# An antibody Fv against a bacterial DNA polymerase subunit beta

The binder covers a mostly helical surface of the bacterial DNA polymerase subunit beta, made up of an aromatic patch, a short stretch of mixed polar and hydrophobic residues, and a charged helix near the C-terminus. All structures and effects on binding described here come from computation, not experiment.

Target sequence: MSRTFRDLSEEEIKKYREALVKREKERKKAVERRFHKAWDLVRKMSKILHEKYHAKEVIVFGSMIDLSCFNEWSDIDIAIVGIPDDLYFKAVAEILSMSEDFDIDIVDVESCSESLKKVIMEKGIRI

Starting Fv: VH: QVQLVQSGAEVKKPGSSVKVSCKASGGSFNFRSVSWVRQAPGQGLEWMGGIVLFFDTTNYAQKFQGRVTITADESSAYMELSSLRSEDTAVYYCATSWSLRITTYFEYWGQGTLVTVSS VL: DIQMTQSPSTLSASVGDRVTITCRASQNGILDVAWYQQKPGKAPNLLIYKNSNLHTGVPSRFSGSGSGTEFTLTISSLQPDDLATYYCQQSNSGNTFGQGTKVEVK

Predicted structure:
Amino acid sequence: MSRTFRDLSEEEIKKYREALVKREKERKKAVERRFHKAWDLVRKMSKILHEKYHAKEVIVFGSMIDLSCFNEWSDIDIAIVGIPDDLYFKAVAEILSMSEDFDIDIVDVESCSESLKKVIMEKGIRI
Amino acid sequence: QVQLVQSGAEVKKPGSSVKVSCKASGGSFNFRSVSWVRQAPGQGLEWMGGIVLFFDTTNYAQKFQGRVTITADESSAYMELSSLRSEDTAVYYCATSWSLRITTYFEYWGQGTLVTVSS
Amino acid sequence: DIQMTQSPSTLSASVGDRVTITCRASQNGILDVAWYQQKPGKAPNLLIYKNSNLHTGVPSRFSGSGSGTEFTLTISSLQPDDLATYYCQQSNSGNTFGQGTKVEVK
Repeated sequence: MSRTFRDLSEEEIKKYREALVKREKERKKAVERRFHKAWDLVRKMSKILHEKYHAKEVIVFGSMIDLSCFNEWSDIDIAIVGIPDDLYFKAVAEILSMSEDFDIDIVDVESCSESLKKVIMEKGIRI
Repeated sequence: QVQLVQSGAEVKKPGSSVKVSCKASGGSFNFRSVSWVRQAPGQGLEWMGGIVLFFDTTNYAQKFQGRVTITADESSAYMELSSLRSEDTAVYYCATSWSLRITTYFEYWGQGTLVTVSS
Repeated sequence: DIQMTQSPSTLSASVGDRVTITCRASQNGILDVAWYQQKPGKAPNLLIYKNSNLHTGVPSRFSGSGSGTEFTLTISSLQPDDLATYYCQQSNSGNTFGQGTKVEVK
């Protein structure tokens, strides 16, 4: 099945390297499209969270901030500040229902660890 | 891989303005931050400000607030520094990374543009 | 307004030596530090980002570590090609560079 590198001609080695470069370029384009789709979805989520559920802040963090860390498996990471307690579970349920292609991690900033809160508040993007 | 190509060296008189350009090739400034960093002769690196095109947001170092304007489109970024003084003589670099935050590391750098301010 | 102070300002070492450059922040809680190499007449090049991640194409003899207020760049076995000035950079609040460390190879 697999051929050893020693058995390949220089032309076969060149074609193999060219195929790897092409496949990596196509993967990067797909990751960029997924990144854009994730941001479009998060903007819609933020609008709902602010307007319907009265969130004071919606903060995107994690791999969505830095495309070099974003891949085809990356989650949407959002943090929420200030949703009234009686609305929080309903808000989370609605946001989770909007996802077809992404796992969504939702963090309540007021109840998360101090170390995570520091990362969210200092490195996240408010939307 | 993006390559950043900057405009050529400039000689300016005190009180004037300079606009340095930075062109991306092999990529674009979409999903990137672009910053401007200067280095006076024999000195260290000094961040001036940056822009994230995706959010159309800018941020400037306090030292340059009011004198610097940073703009960009998908292929080019610009830095304009006004009210030039002799201490603004420096090499000006553009730098970029795959970050949507202006406060970030700088993955790729332009070759630098020497701006000399002399009477 | 976070200050980054590098030490030493200059150092001279032999090929093969282990070299450590330290960068200290004026405020606690720094999350991310990057390190750059700048050769004479050239633009800086990224070596390390987010404290310890090696940038693509950077030799494995370079490593970064640290947290809080103190961060280090280590060159495990100095090579002639490592003649340069090295800068640290924080990105928690604004972007601030250290003043640089000039490394000379004997």

HC and LC denote the binder's heavy and light chains, each numbered sequentially rather than by an antibody scheme. At the outset, HC F31, F54, F55 and L100 gather around target F35 and W39. CDR-H3 follows target I65 to S68, while the light chain meets target K118 to K123. Each mutant is compared with the baseline, the best design up to that point.

## Target K123 and the aromatic patch

The mutant combining HC S33T and LC D32E is predicted to bind more tightly. HC 33 makes no lasting target contact with either side chain, and LC E32 keeps the aspartate's salt bridge to target K123. Nearby, LC L31 loses contact with target K118, V119 and E122. Across the interface, HC S28 and F31 reach target E32, and HC F54 reaches target F35. The longer acid may let the Fv settle differently, although neither swap is tested alone. Both enter the baseline.

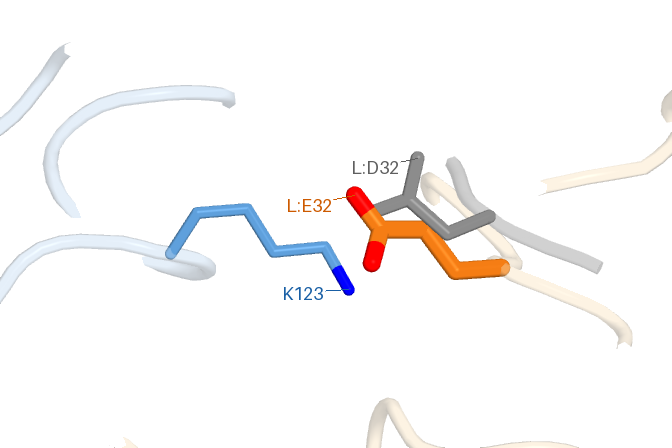
LC D32E beside target K123, with the old side chain in gray, the new one in orange and the target in blue. Each close-up shows one of several predicted models, with close polar atoms joined by dashes; the text follows the consensus of the predictions, so the two can differ.

HC L100Y is much less likely to bind, by the model. The leucine nestles against target F35, W39 and I65 and shares a backbone hydrogen bond with I65. With tyrosine, the model cannot place the binder reliably. A larger ring with a polar tip probably does not fit this hydrophobic recess, and leucine stays.

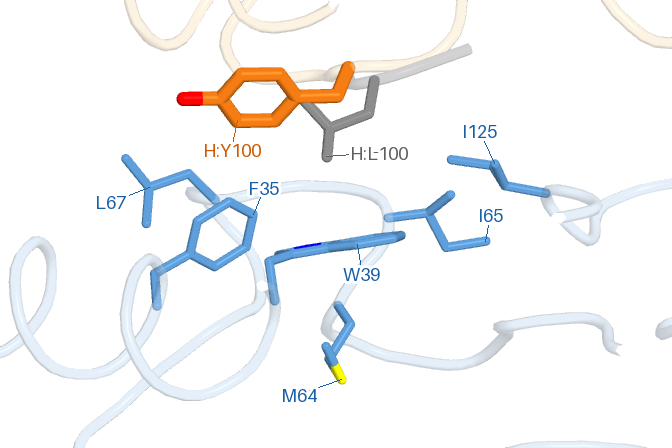
HC L100Y, overlaid on the earlier design's pose, among target F35, W39, M64 and I65.

With LC I30R, the modelled interaction gets much weaker. In the baseline, the isoleucine lies along target K118, V119, E122 and K123, and its backbone hydrogen-bonds to the last two. Arginine only grazes this helix. It may lose a compact hydrophobic fit while bringing positive charge near two lysines. The swap is dropped.

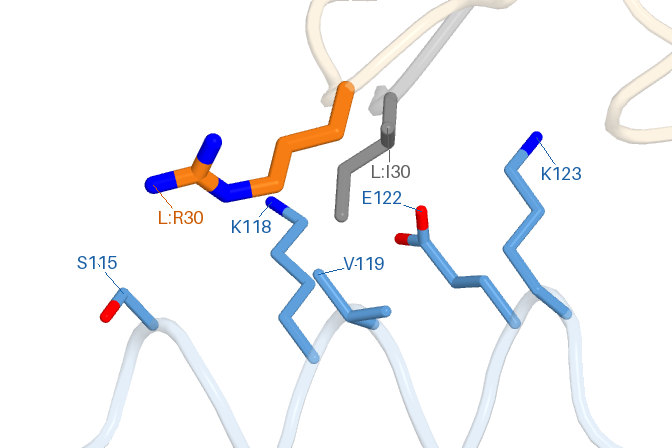
LC I30R with target S115, K118, V119, E122 and K123.

Pairing HC R101E with LC E32D makes binding far less likely, by the model. HC R101 rests against target I65, K123 and I125 and donates a hydrogen bond to the backbone of E122. An acid might seem a better neighbor for K123, yet the mutant has no dependable docked position. Glutamate cannot donate that bond, but the simultaneous shortening of LC E32, the lysine's salt-bridge partner, may also contribute. Neither swap is kept.

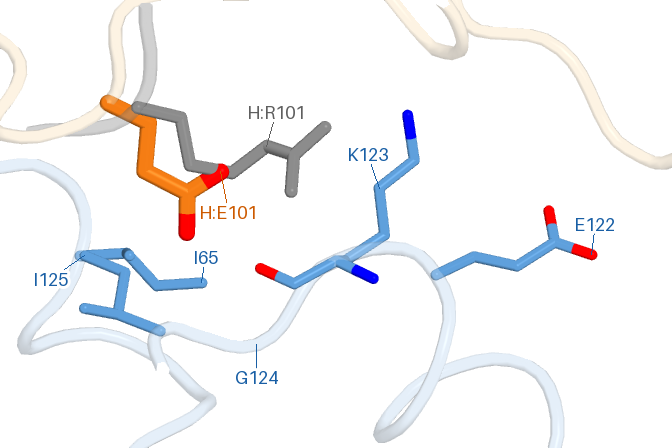
HC R101E, overlaid on the earlier design's pose, near target I65, E122, K123 and I125.

## Target D66 to S68 and the neighboring helix

HC W98S strengthens the modelled interaction. Tryptophan leans on target L67 and S68, whereas serine hydrogen-bonds to target D66 and S68; both make a backbone hydrogen bond with L67. HC S99 also comes into contact with D66, while HC F54 leaves target F35. This polar site appears better served by a small hydroxyl than by a broad ring. Serine joins the baseline.

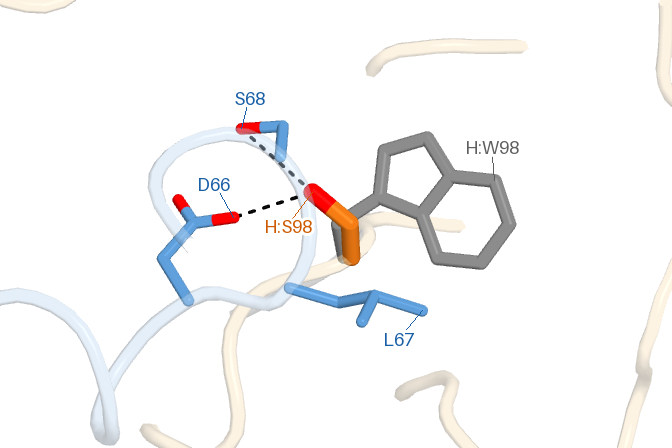
HC W98S beside target D66, L67 and S68.

The mutant carrying LC I30R and LC K50D is predicted to bind more weakly. LC R30 retains only contact with target V119 and a backbone hydrogen bond to K123. The charge reversal at LC 50 removes a salt bridge to target D66, and HC R101 and Y105 lose hydrogen bonds to target E122 and S68, respectively. The setback is smaller than with I30R alone, but the baseline has changed, so this does not show that K50D compensates. Both swaps are discarded.

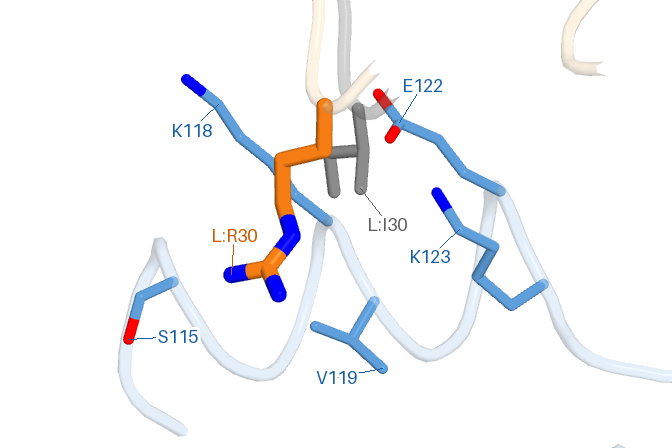
LC I30R against target K118, V119, E122 and K123.

HC R101N leaves predicted binding essentially unchanged. Asparagine gives up the arginine's side-chain packing and its bond to the target E122 backbone, but hydrogen-bonds to the backbone of K123 instead and avoids the clash of like charges. HC S99, HC T103 and LC G29 gain hydrogen bonds, while LC I30 loses part of its hold on the helix. These exchanges seem to balance, suggesting that a neutral donor can serve here. The baseline retains arginine.

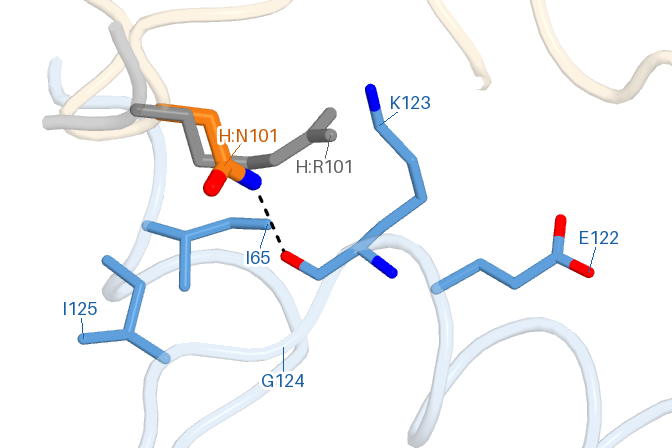
HC R101N with target I65, E122, K123, G124 and I125.

## The hydrophobic contacts and their borders

Together, HC F31D, HC S99G, LC I30G and LC S91R are much less likely to yield a binder, by the model. No trustworthy complex emerges. In the baseline, HC F31 covers target E32, F35, H36 and L67, HC S99 touches D66, LC I30 lines the charged helix, and LC S91 brushes K123. The swaps remove hydrophobic surface and put like charges near target E32 and K123. Any of them could be responsible, and none is adopted.

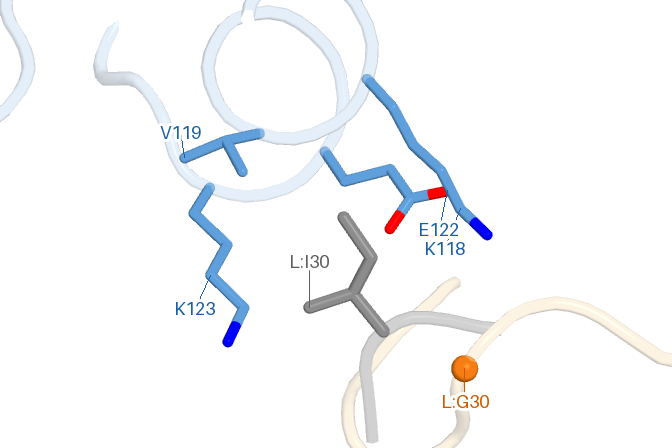
LC I30G beside target K118, V119, E122 and K123.

Predicted binding is also far weaker for HC L100S with LC S91A. Again the binder cannot be positioned with confidence. Since LC S91 is only marginally in contact with target K123 here, the likelier cause is that serine cannot fill the leucine's place among target F35, W39 and I65. Taken with the tyrosine result, this suggests that both size and hydrophobicity matter at HC 100. The baseline stands.

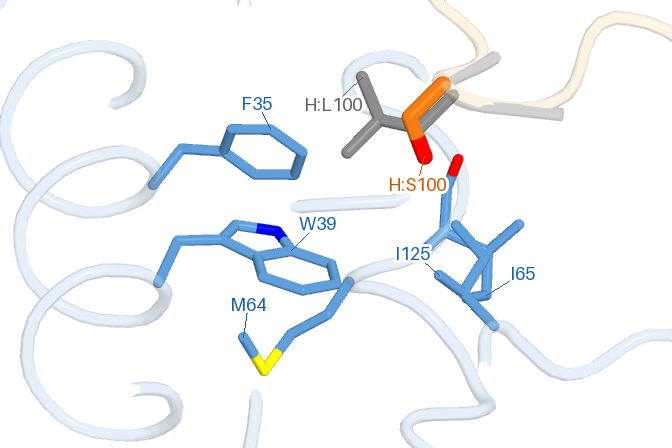
HC L100S, overlaid on the earlier design's pose, among target F35, W39, M64 and I65.

## CDR-H3 from target I65 to I125

The mutant with HC N30S, V52S, L53P and S99N is predicted to bind more tightly. The first three positions make no persistent target contact before or after. HC N99 keeps the serine's contact with target D66, adds a hydrogen bond to it and reaches I65. In the light chain, L31 takes over from I30 against target K118 and V119, and G29 gains a backbone hydrogen bond to K118; HC S28 loses its bond to target E32. The asparagine amide offers the most direct explanation, but the other swaps could help by shaping their loops. All four pass into the baseline.

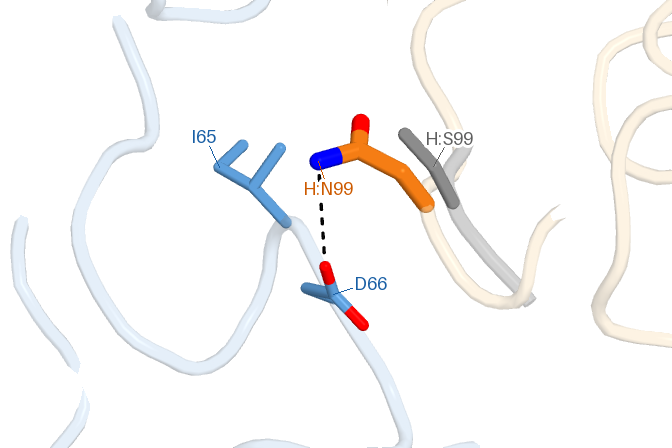
HC S99N next to target I65 and D66.

When HC S98D is combined with LC S91A, the modelled interaction becomes much weaker. HC D98 preserves the backbone bond with target L67 but loses the hydrogen bonds to D66 and S68, and probably repels D66. LC A91 likewise keeps a backbone bond to target K123 while losing the one that the serine hydroxyl makes in this baseline. The two effects cannot be separated, and both serines remain.

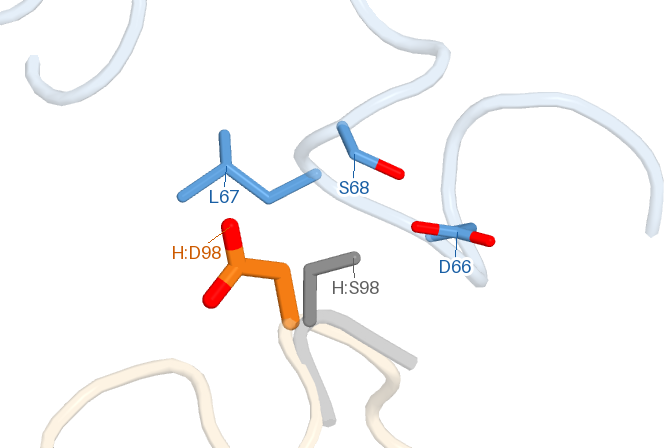
HC S98D with target D66, L67 and S68.

HC R101F is predicted to bind much more weakly. The ring still contacts target I65, K123 and I125 and adds G124, but the hydrogen bond to the E122 backbone disappears, as does that between LC G29 and target K118. Hydrophobic contact apparently cannot replace a donor here, even with the charge repulsion removed. The swap is rejected.

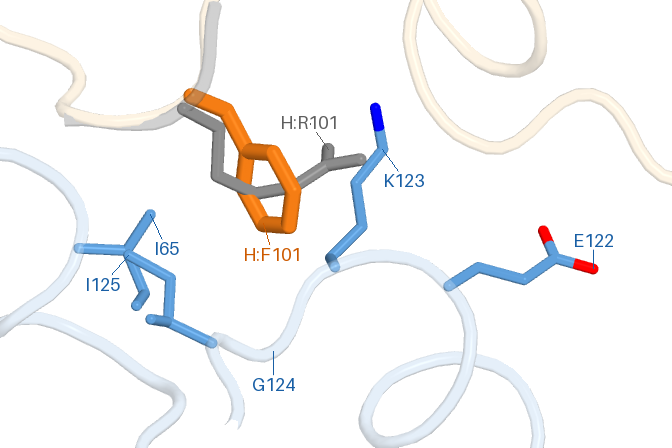
HC R101F among target I65, E122, K123, G124 and I125.

A mutant bearing HC F54V, HC F55D, HC R101T and LC G29D is less likely to bind, by the model. HC V54 still touches target W39 but trades R43 for I125. HC D55 abandons target W39 and I125 and merely skims R126. HC T101 contacts only I125, and LC D29 touches target K118 without the former backbone bond. HC F31 gains contact with W39 and HC T103 bonds to K123, but the thinner aromatic cover and lost hydrogen bonds plausibly outweigh this. No single swap can be blamed, and the baseline is unchanged.

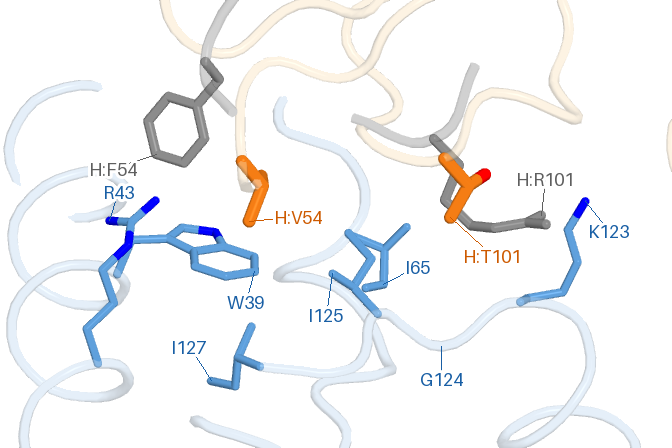
HC R101T and HC F54V with target W39, R43, I65, K123 and I125.

HC R101G greatly weakens the modelled interaction. Glycine loses the bond to the target E122 backbone and hardly reaches I65 or I125. HC N99 also loses its I65 contact and its hydrogen bond to D66, and LC G29 its bond to K118. Removing the side chain may loosen CDR-H3 as a whole, so arginine is retained.

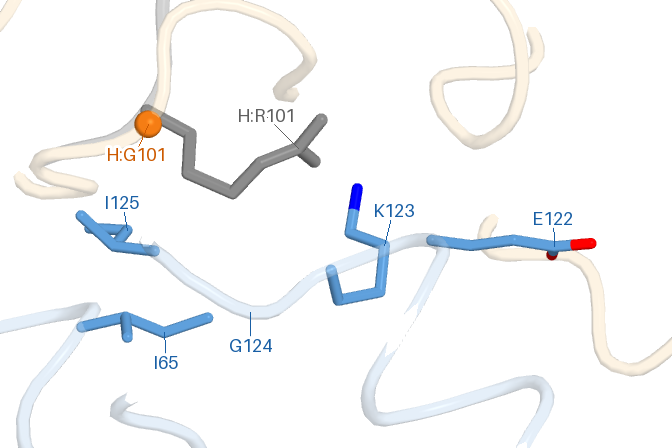
HC R101G near target I65, E122, K123 and I125.

## The resulting interface

The best design carries HC N30S, S33T, V52S, L53P, W98S and S99N, plus LC D32E. It is predicted to bind much more tightly than the starting Fv, and its interface is modelled with confidence.

Final Fv: VH: QVQLVQSGAEVKKPGSSVKVSCKASGGSFSFRTVSWVRQAPGQGLEWMGGISPFFDTTNYAQKFQGRVTITADESSAYMELSSLRSEDTAVYYCATSSNLRITTYFEYWGQGTLVTVSS VL: DIQMTQSPSTLSASVGDRVTITCRASQNGILEVAWYQQKPGKAPNLLIYKNSNLHTGVPSRFSGSGSGTEFTLTISSLQPDDLATYYCQQSNSGNTFGQGTKVEVK

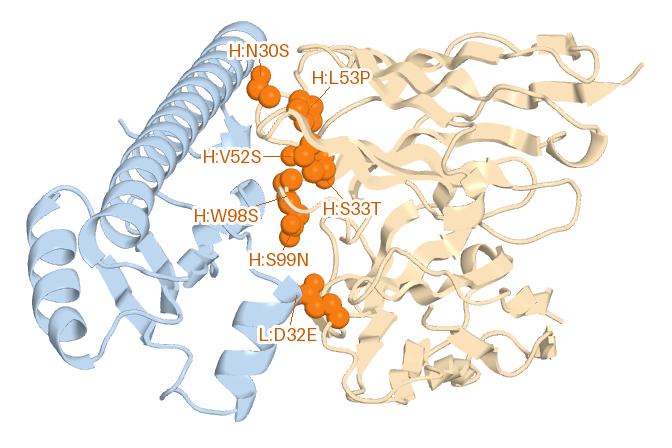
The whole final complex, with the target in pale blue, the binder in pale orange and side chains that differ from the start as orange spheres.

Around target F35 and W39, the predictions favor hydrophobic cover, with leucine at HC 100 rather than tyrosine or, probably, serine. They also favor keeping the phenylalanines at HC 31, 54 and 55, although these are changed only in combinations. Along target I65 to S68, small neutral hydrogen-bonding side chains are preferred, namely HC S98 and N99, with HC Y105 and LC K50 also engaging D66. Bulk at HC 98 and added acids near D66 are best avoided.

At HC 101, the model favors a side chain that donates a hydrogen bond to the target backbone at E122 or K123. Arginine and asparagine do so, whereas the mutants with phenylalanine, glycine, glutamate or threonine all fare worse, the last two alongside other swaps. On the charged helix, the favored arrangement has an acid at LC 32 and a serine at LC 91 for target K123, and aliphatic residues at LC 30 and 31, with no arginine at LC 30.